# Side-chain replacements in a nanobody against a Eubacteriales protein

The surface covered by this nanobody combined an exposed strand backbone, a patch of valine, leucine and isoleucine side chains, and an acidic loop. It belonged to the large polyvalent protein associated domain-containing protein from Eubacteriales.

Target sequence: MKLEYITPVVGTVYRNRNGNLYLCTSVEKRPMPCETTATFQRIPDGWTLTAHGIMQYESDEEIVWGYSVNGHWPPLA

Starting nanobody: EVQLVESGGGVVQPGGSLRLSCAASGFTFSSWTMYWYRQAAGIERELIASIDTDGITKYVDSVKGRFTISRDNSENTMYLQMNSLRAEDTGLYYCASLDPARLRRRGSSKLYWGQGTLVTVSS

Residues are numbered sequentially along each chain, without an antibody numbering scheme. All structures and binding effects described here were inferred by computation, and none was measured.

The nanobody's third complementarity-determining region (CDR3) ran along target Gly11 to Arg15 and reached the acidic loop at Asp60 and Glu61. Its framework and other loops covered target residues including Leu23, Ile43 and Pro44. Each mutant carried one replacement in the nanobody and was compared with the current lead, the best design up to that point.

## 1. Arginine 104 to tyrosine

Changing arginine 104 to tyrosine in CDR3 gave a poorer predicted binder than the starting design. The arginine had only grazed target Arg15, and the mutant could not be placed reliably on the target, so the contacts left the loss unexplained.

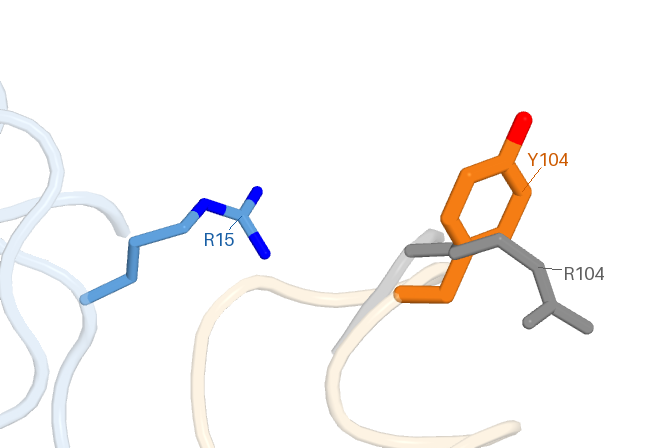
Arginine 104 to tyrosine beside target Arg15, with the old side chain in gray, the new one in orange and the target in blue. Throughout, dashed lines are the polar contacts of just the one model drawn; some don't hold up in repeat predictions, and the text doesn't count them.

## 2. Serine 108 to alanine

The replacement of serine 108 with alanine was expected to reduce affinity. This CDR3 serine had rested against target Tyr14 and hydrogen-bonded to Glu61. No dependable model of the mutant complex emerged, but removal of the hydroxyl was a plausible cause.

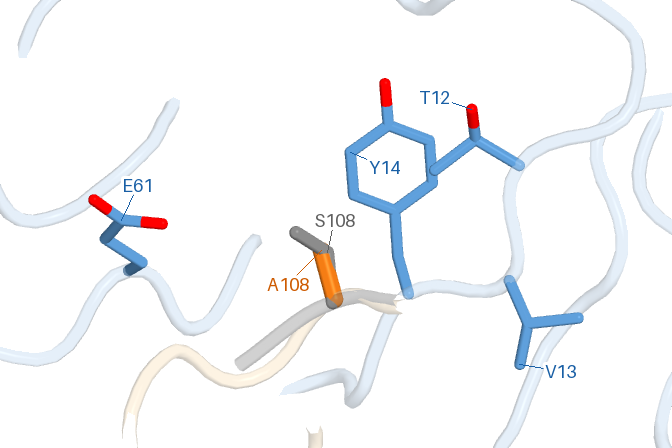
Serine 108 to alanine, with target Thr12, Val13, Tyr14 and Glu61.

## 3. Serine 109 to aspartate

Serine 109 to aspartate came out behind in the prediction. The serine's backbone had paired with that of target Val13, tying CDR3 to the strand. The mutant's binding geometry was uncertain, though a negative charge may have been costly beside the nonpolar valine.

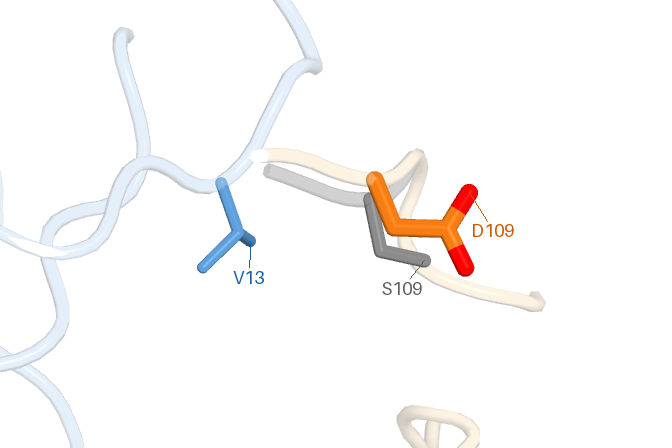
Serine 109 to aspartate, next to target Val13.

## 4. Glycine 107 to leucine

Changing glycine 107 to leucine left predicted binding about level, and the current lead was kept. The CDR3 glycine's backbone hydrogen bonds to target Arg15 and Asp60 gave way to leucine packing against Glu61. Nanobody Arg106 shifted its packing and salt bridge from target Glu61 to Glu62, while nanobody Ser108 gained a backbone hydrogen bond to Glu61. The gains and losses apparently cancelled.

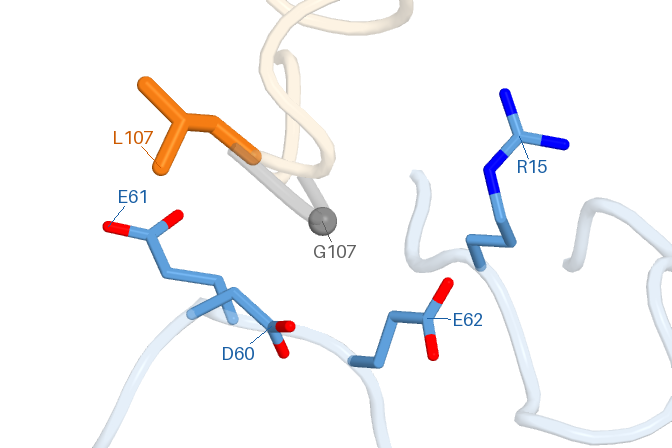
Glycine 107 to leucine, among target Arg15, Asp60, Glu61 and Glu62.

## 5. Leucine 103 to phenylalanine

The leucine 103 to phenylalanine mutant ranked about the same as the current lead and was not retained. This CDR3 leucine had lain against target Leu21 and made a backbone hydrogen bond to Arg15. Phenylalanine preserved those interactions and also pressed on target Val13 and Arg15, but the wider contact brought no predicted benefit.

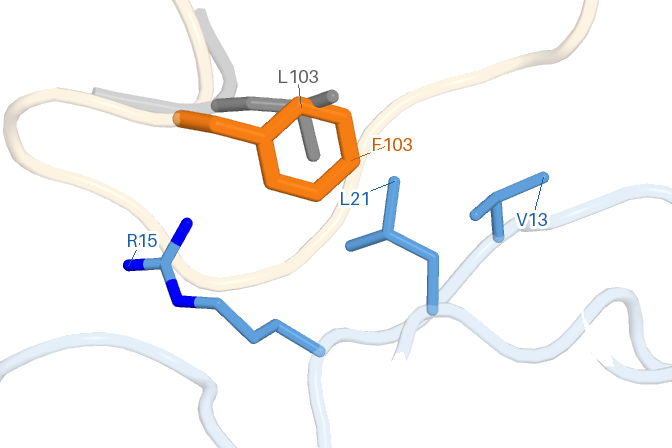
Leucine 103 to phenylalanine, with target Val13, Arg15 and Leu21.

## 6. Leucine 111 to valine

Leucine 111 to valine, near the end of CDR3, gave a predicted gain and became the current lead. Valine kept the backbone pairing with target Gly11 but lost leucine's packing against Val13 and Leu23. Elsewhere, nanobody Arg106 gained a hydrogen bond between its backbone and that of target Glu61. Leucine may have fitted awkwardly, so that its removal let the loop settle.

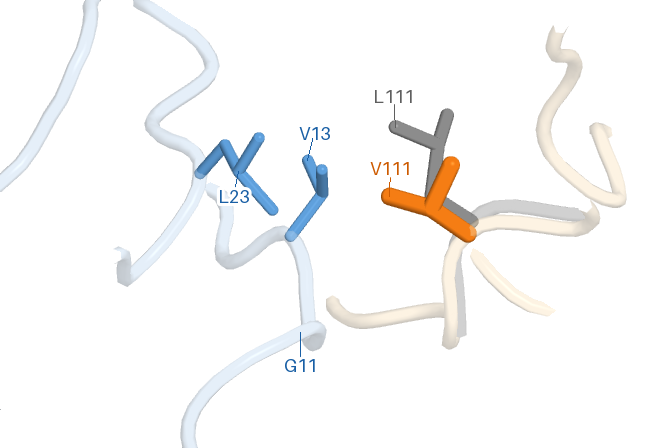
Leucine 111 to valine, with target Gly11, Val13 and Leu23.

## 7. Leucine 103 to alanine

A large predicted loss followed the change of leucine 103 to alanine. The mutant had no well-defined position on the target. A methyl group was probably too short to reach target Leu21, leaving uncovered the nonpolar surface that leucine had shielded from water.

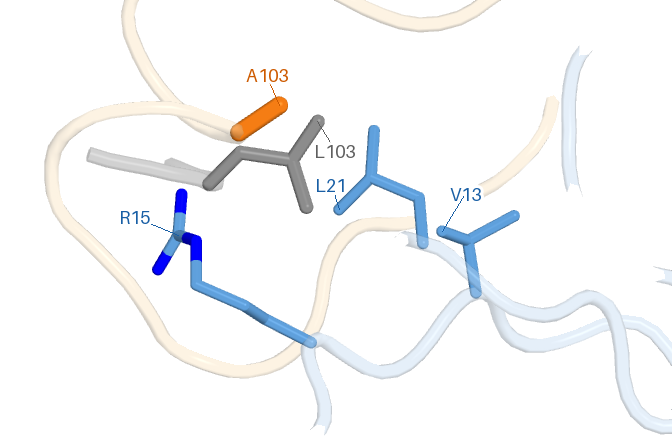
Leucine 103 to alanine, near target Val13, Arg15 and Leu21.

## 8. Valine 111 to methionine

Changing valine 111 to methionine was expected to enhance affinity greatly, and this mutant took over as the current lead. Methionine held the backbone bond to target Gly11 and restored packing against Val13, while Trp113 of the nanobody framework came to rest on target Leu23. Leucine had also reached Val13 yet ranked below valine, so shape probably mattered more than contact alone. A flexible, unbranched chain may have covered the patch without crowding it.

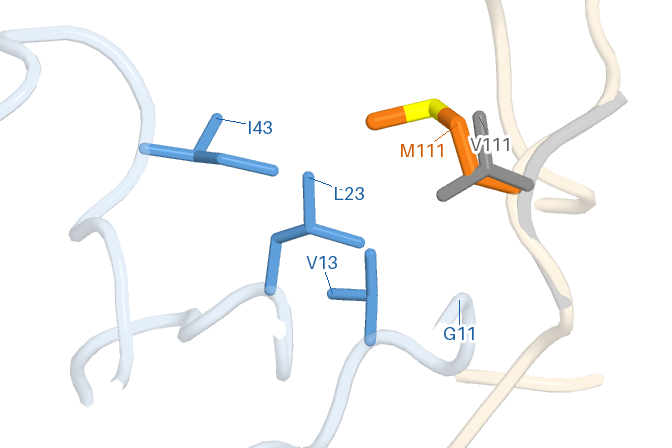
Valine 111 to methionine, with target Gly11, Val13, Leu23 and Ile43.

## 9. Leucine 103 to tryptophan

The leucine 103 to tryptophan mutant ranked far worse. Tryptophan kept leucine's contacts and spread onto target Val13, Tyr14 and Arg15. Backbone pairing also shifted, as nanobody Arg106 lost its bond to target Glu61 and nanobody Gly107 formed one to target Asp60. Since phenylalanine had been tolerated, the larger indole may have exceeded the available room and displaced the loop.

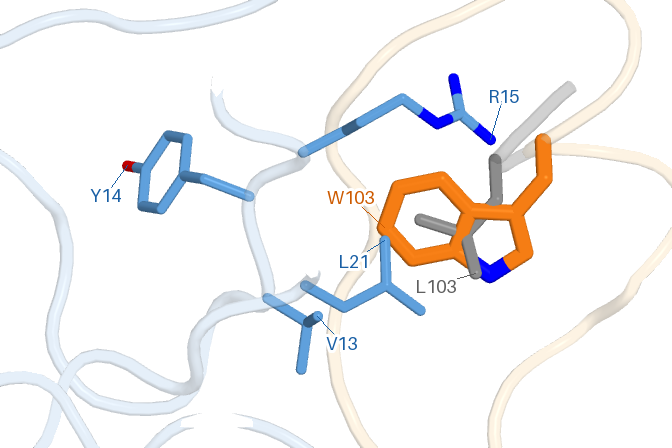
Leucine 103 to tryptophan, with target Val13, Tyr14, Arg15 and Leu21.

## 10. Leucine 98 to valine

Shortening leucine 98 to valine, at the start of CDR3, produced a poorer predicted binder. Either side chain touched target Val13, but in the mutant, nanobody Arg106 no longer lay against target Glu61. The effect may have been indirect, with valine giving less support to the rest of the loop.

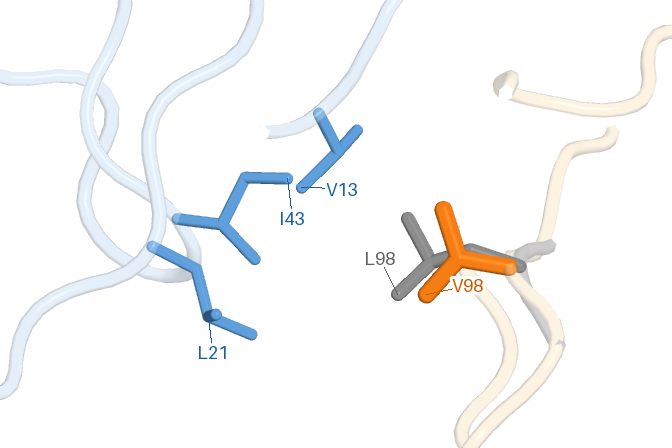
Leucine 98 to valine, with target Val13, Leu21 and Ile43.

## 11. Serine 109 to alanine

Serine 109 to alanine came out ahead in the prediction and was carried forward alongside Met111. The backbone pairing with target Val13 was unchanged, and no new contact accounted for the gain. Together with the aspartate mutant, the result suggested that this site preferred a less polar side chain, which is easier to remove from water.

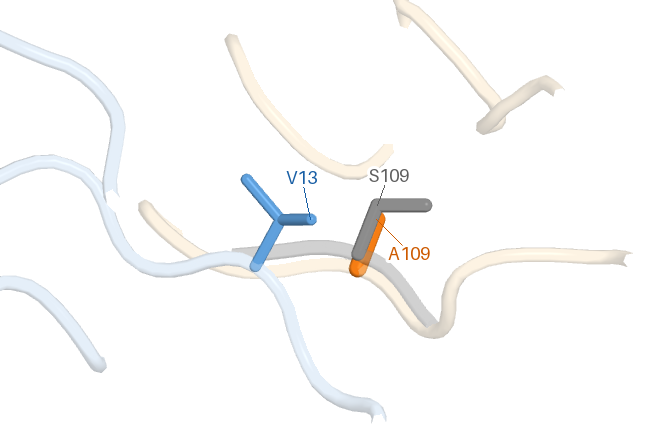
Serine 109 to alanine, beside target Val13.

## 12. Leucine 103 to aspartate

Converting leucine 103 to aspartate was expected to reduce affinity sharply. The modelling gave no trustworthy arrangement for the complex. A short, charged side chain was presumably a poor partner for target Leu21, and any attraction to nearby target Arg15 did not appear to compensate.

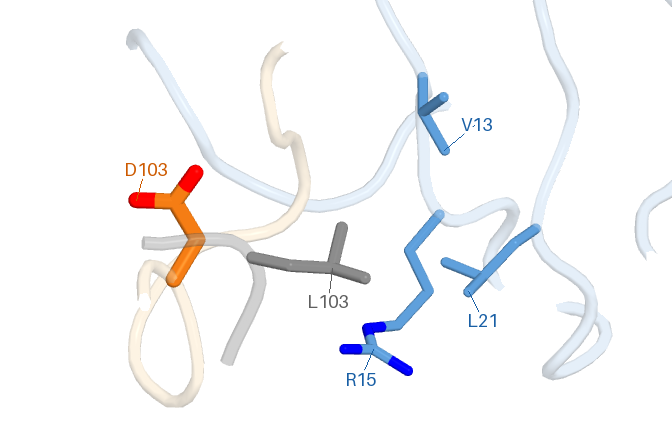
Leucine 103 to aspartate, with target Val13, Arg15 and Leu21.

## 13. Arginine 102 to lysine

With arginine 102 changed to lysine, the nanobody fell far behind in the prediction. The CDR3 arginine had formed a salt bridge with target Glu61, whereas lysine made no lasting contact with the target. The charge was conserved, so the bridge probably depended on arginine's longer reach and its flat, hydrogen-bonding guanidinium group.

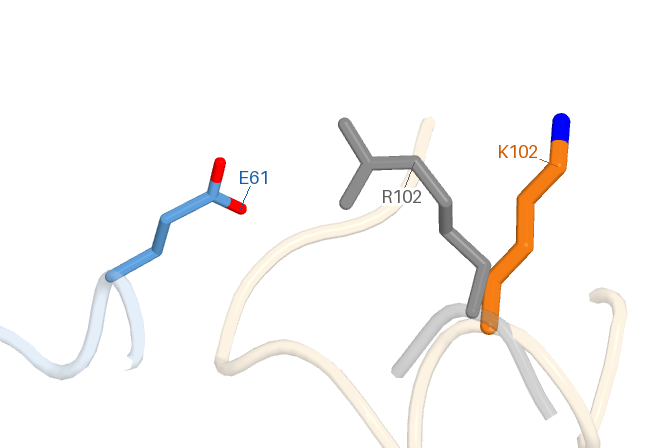
Arginine 102 to lysine, near target Glu61.

## 14. Arginine 102 to tyrosine

Arginine 102 to tyrosine brought a predicted loss. The uncharged ring merely brushed target Glu61 and could not supply the salt bridge, which was the likely cause. The contacts did not establish why the penalty was milder than for lysine.

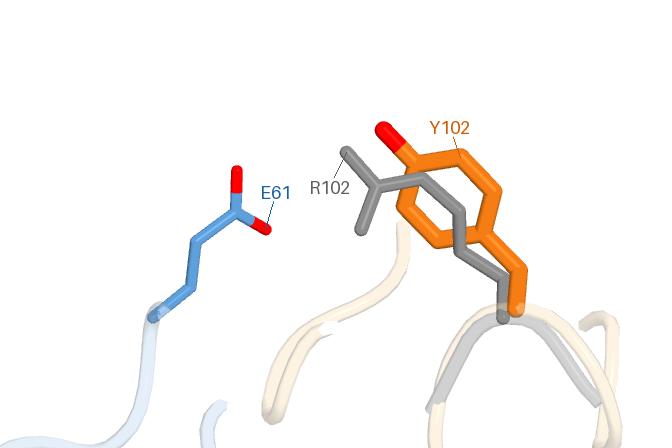
Arginine 102 to tyrosine, near target Glu61.

## 15. Arginine 104 to glutamine

Predicted binding was essentially unchanged by arginine 104 to glutamine, and the current lead stood. Glutamine, like arginine, made only glancing contact with target Arg15. The positive charge therefore seemed dispensable, although the tyrosine mutant indicated that not every side chain was acceptable here.

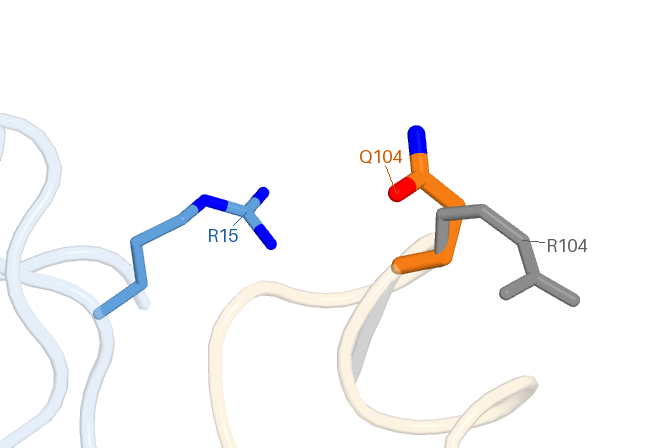
Arginine 104 to glutamine, beside target Arg15.

## 16. Serine 108 to isoleucine

Changing serine 108 to isoleucine made a far poorer predicted binder. Isoleucine leaned on target Tyr14 and Glu61 but lacked serine's hydrogen bond to the glutamate, and nanobody Arg106 lost its backbone pairing with that same residue. New contacts did appear: nanobody Leu47 met target Asp45, and nanobody Arg106 and Gly107 made backbone hydrogen bonds to target Arg15 and Asp60, respectively. As with alanine, the missing hydroxyl probably mattered, and nonpolar bulk beside a carboxylate may have added to the cost.

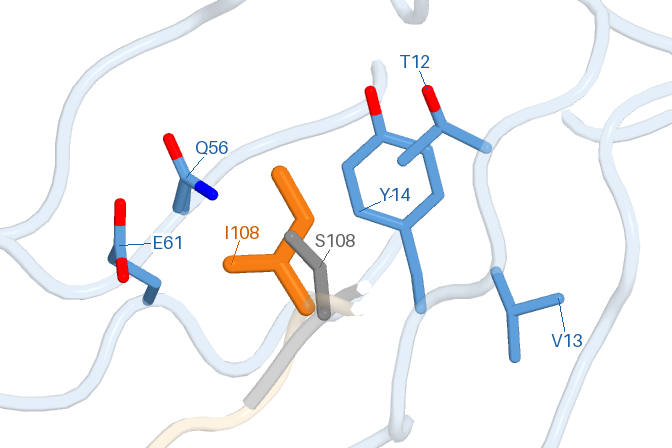
Serine 108 to isoleucine, with target residues including Val13, Tyr14 and Glu61.

## The final design and the target's preferences

The best design combined leucine 111 to methionine, reached by way of valine, with serine 109 to alanine. It ranked far better than the starting nanobody, and its interface was predicted with confidence.

Final nanobody: EVQLVESGGGVVQPGGSLRLSCAASGFTFSSWTMYWYRQAAGIERELIASIDTDGITKYVDSVKGRFTISRDNSENTMYLQMNSLRAEDTGLYYCASLDPARLRRRGSAKMYWGQGTLVTVSS

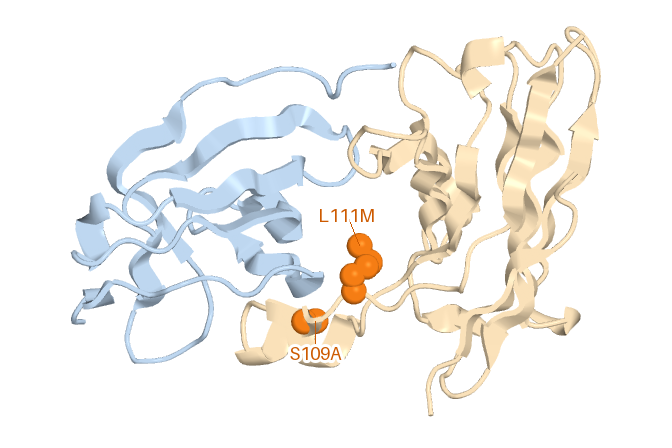
The whole final complex, with the target in pale blue, the nanobody in pale orange and its Ala109 and Met111 side chains as orange spheres.

The predictions favored a CDR3 whose backbone paired with the target strand, joining nanobody positions 107, 109 and 111 to target Arg15, Val13 and Gly11, respectively. Around it, nanobody Tyr35 covered target Ile43, Tyr37 and Trp113 covered target Leu23, and Leu47 and Lys58 covered target Pro44, though none of these was varied.

Over the nonpolar patch, the preferred nanobody side chains were methionine at 111, alanine at 109, leucine at 98, and leucine or phenylalanine at 103. Facing target Glu61, the predictions favored arginine at 102 and serine at 108, with nanobody Arg106 also forming a salt bridge. Leucine at 107 and glutamine at 104 were tolerated without benefit.

The predictions argued against aspartate at 103 or 109, very small or very large side chains at 103, valine at 98, tyrosine at 104, and giving up the polar contacts from 102 and 108. On this surface, they favored matching shape and polarity over simply touching more of the target.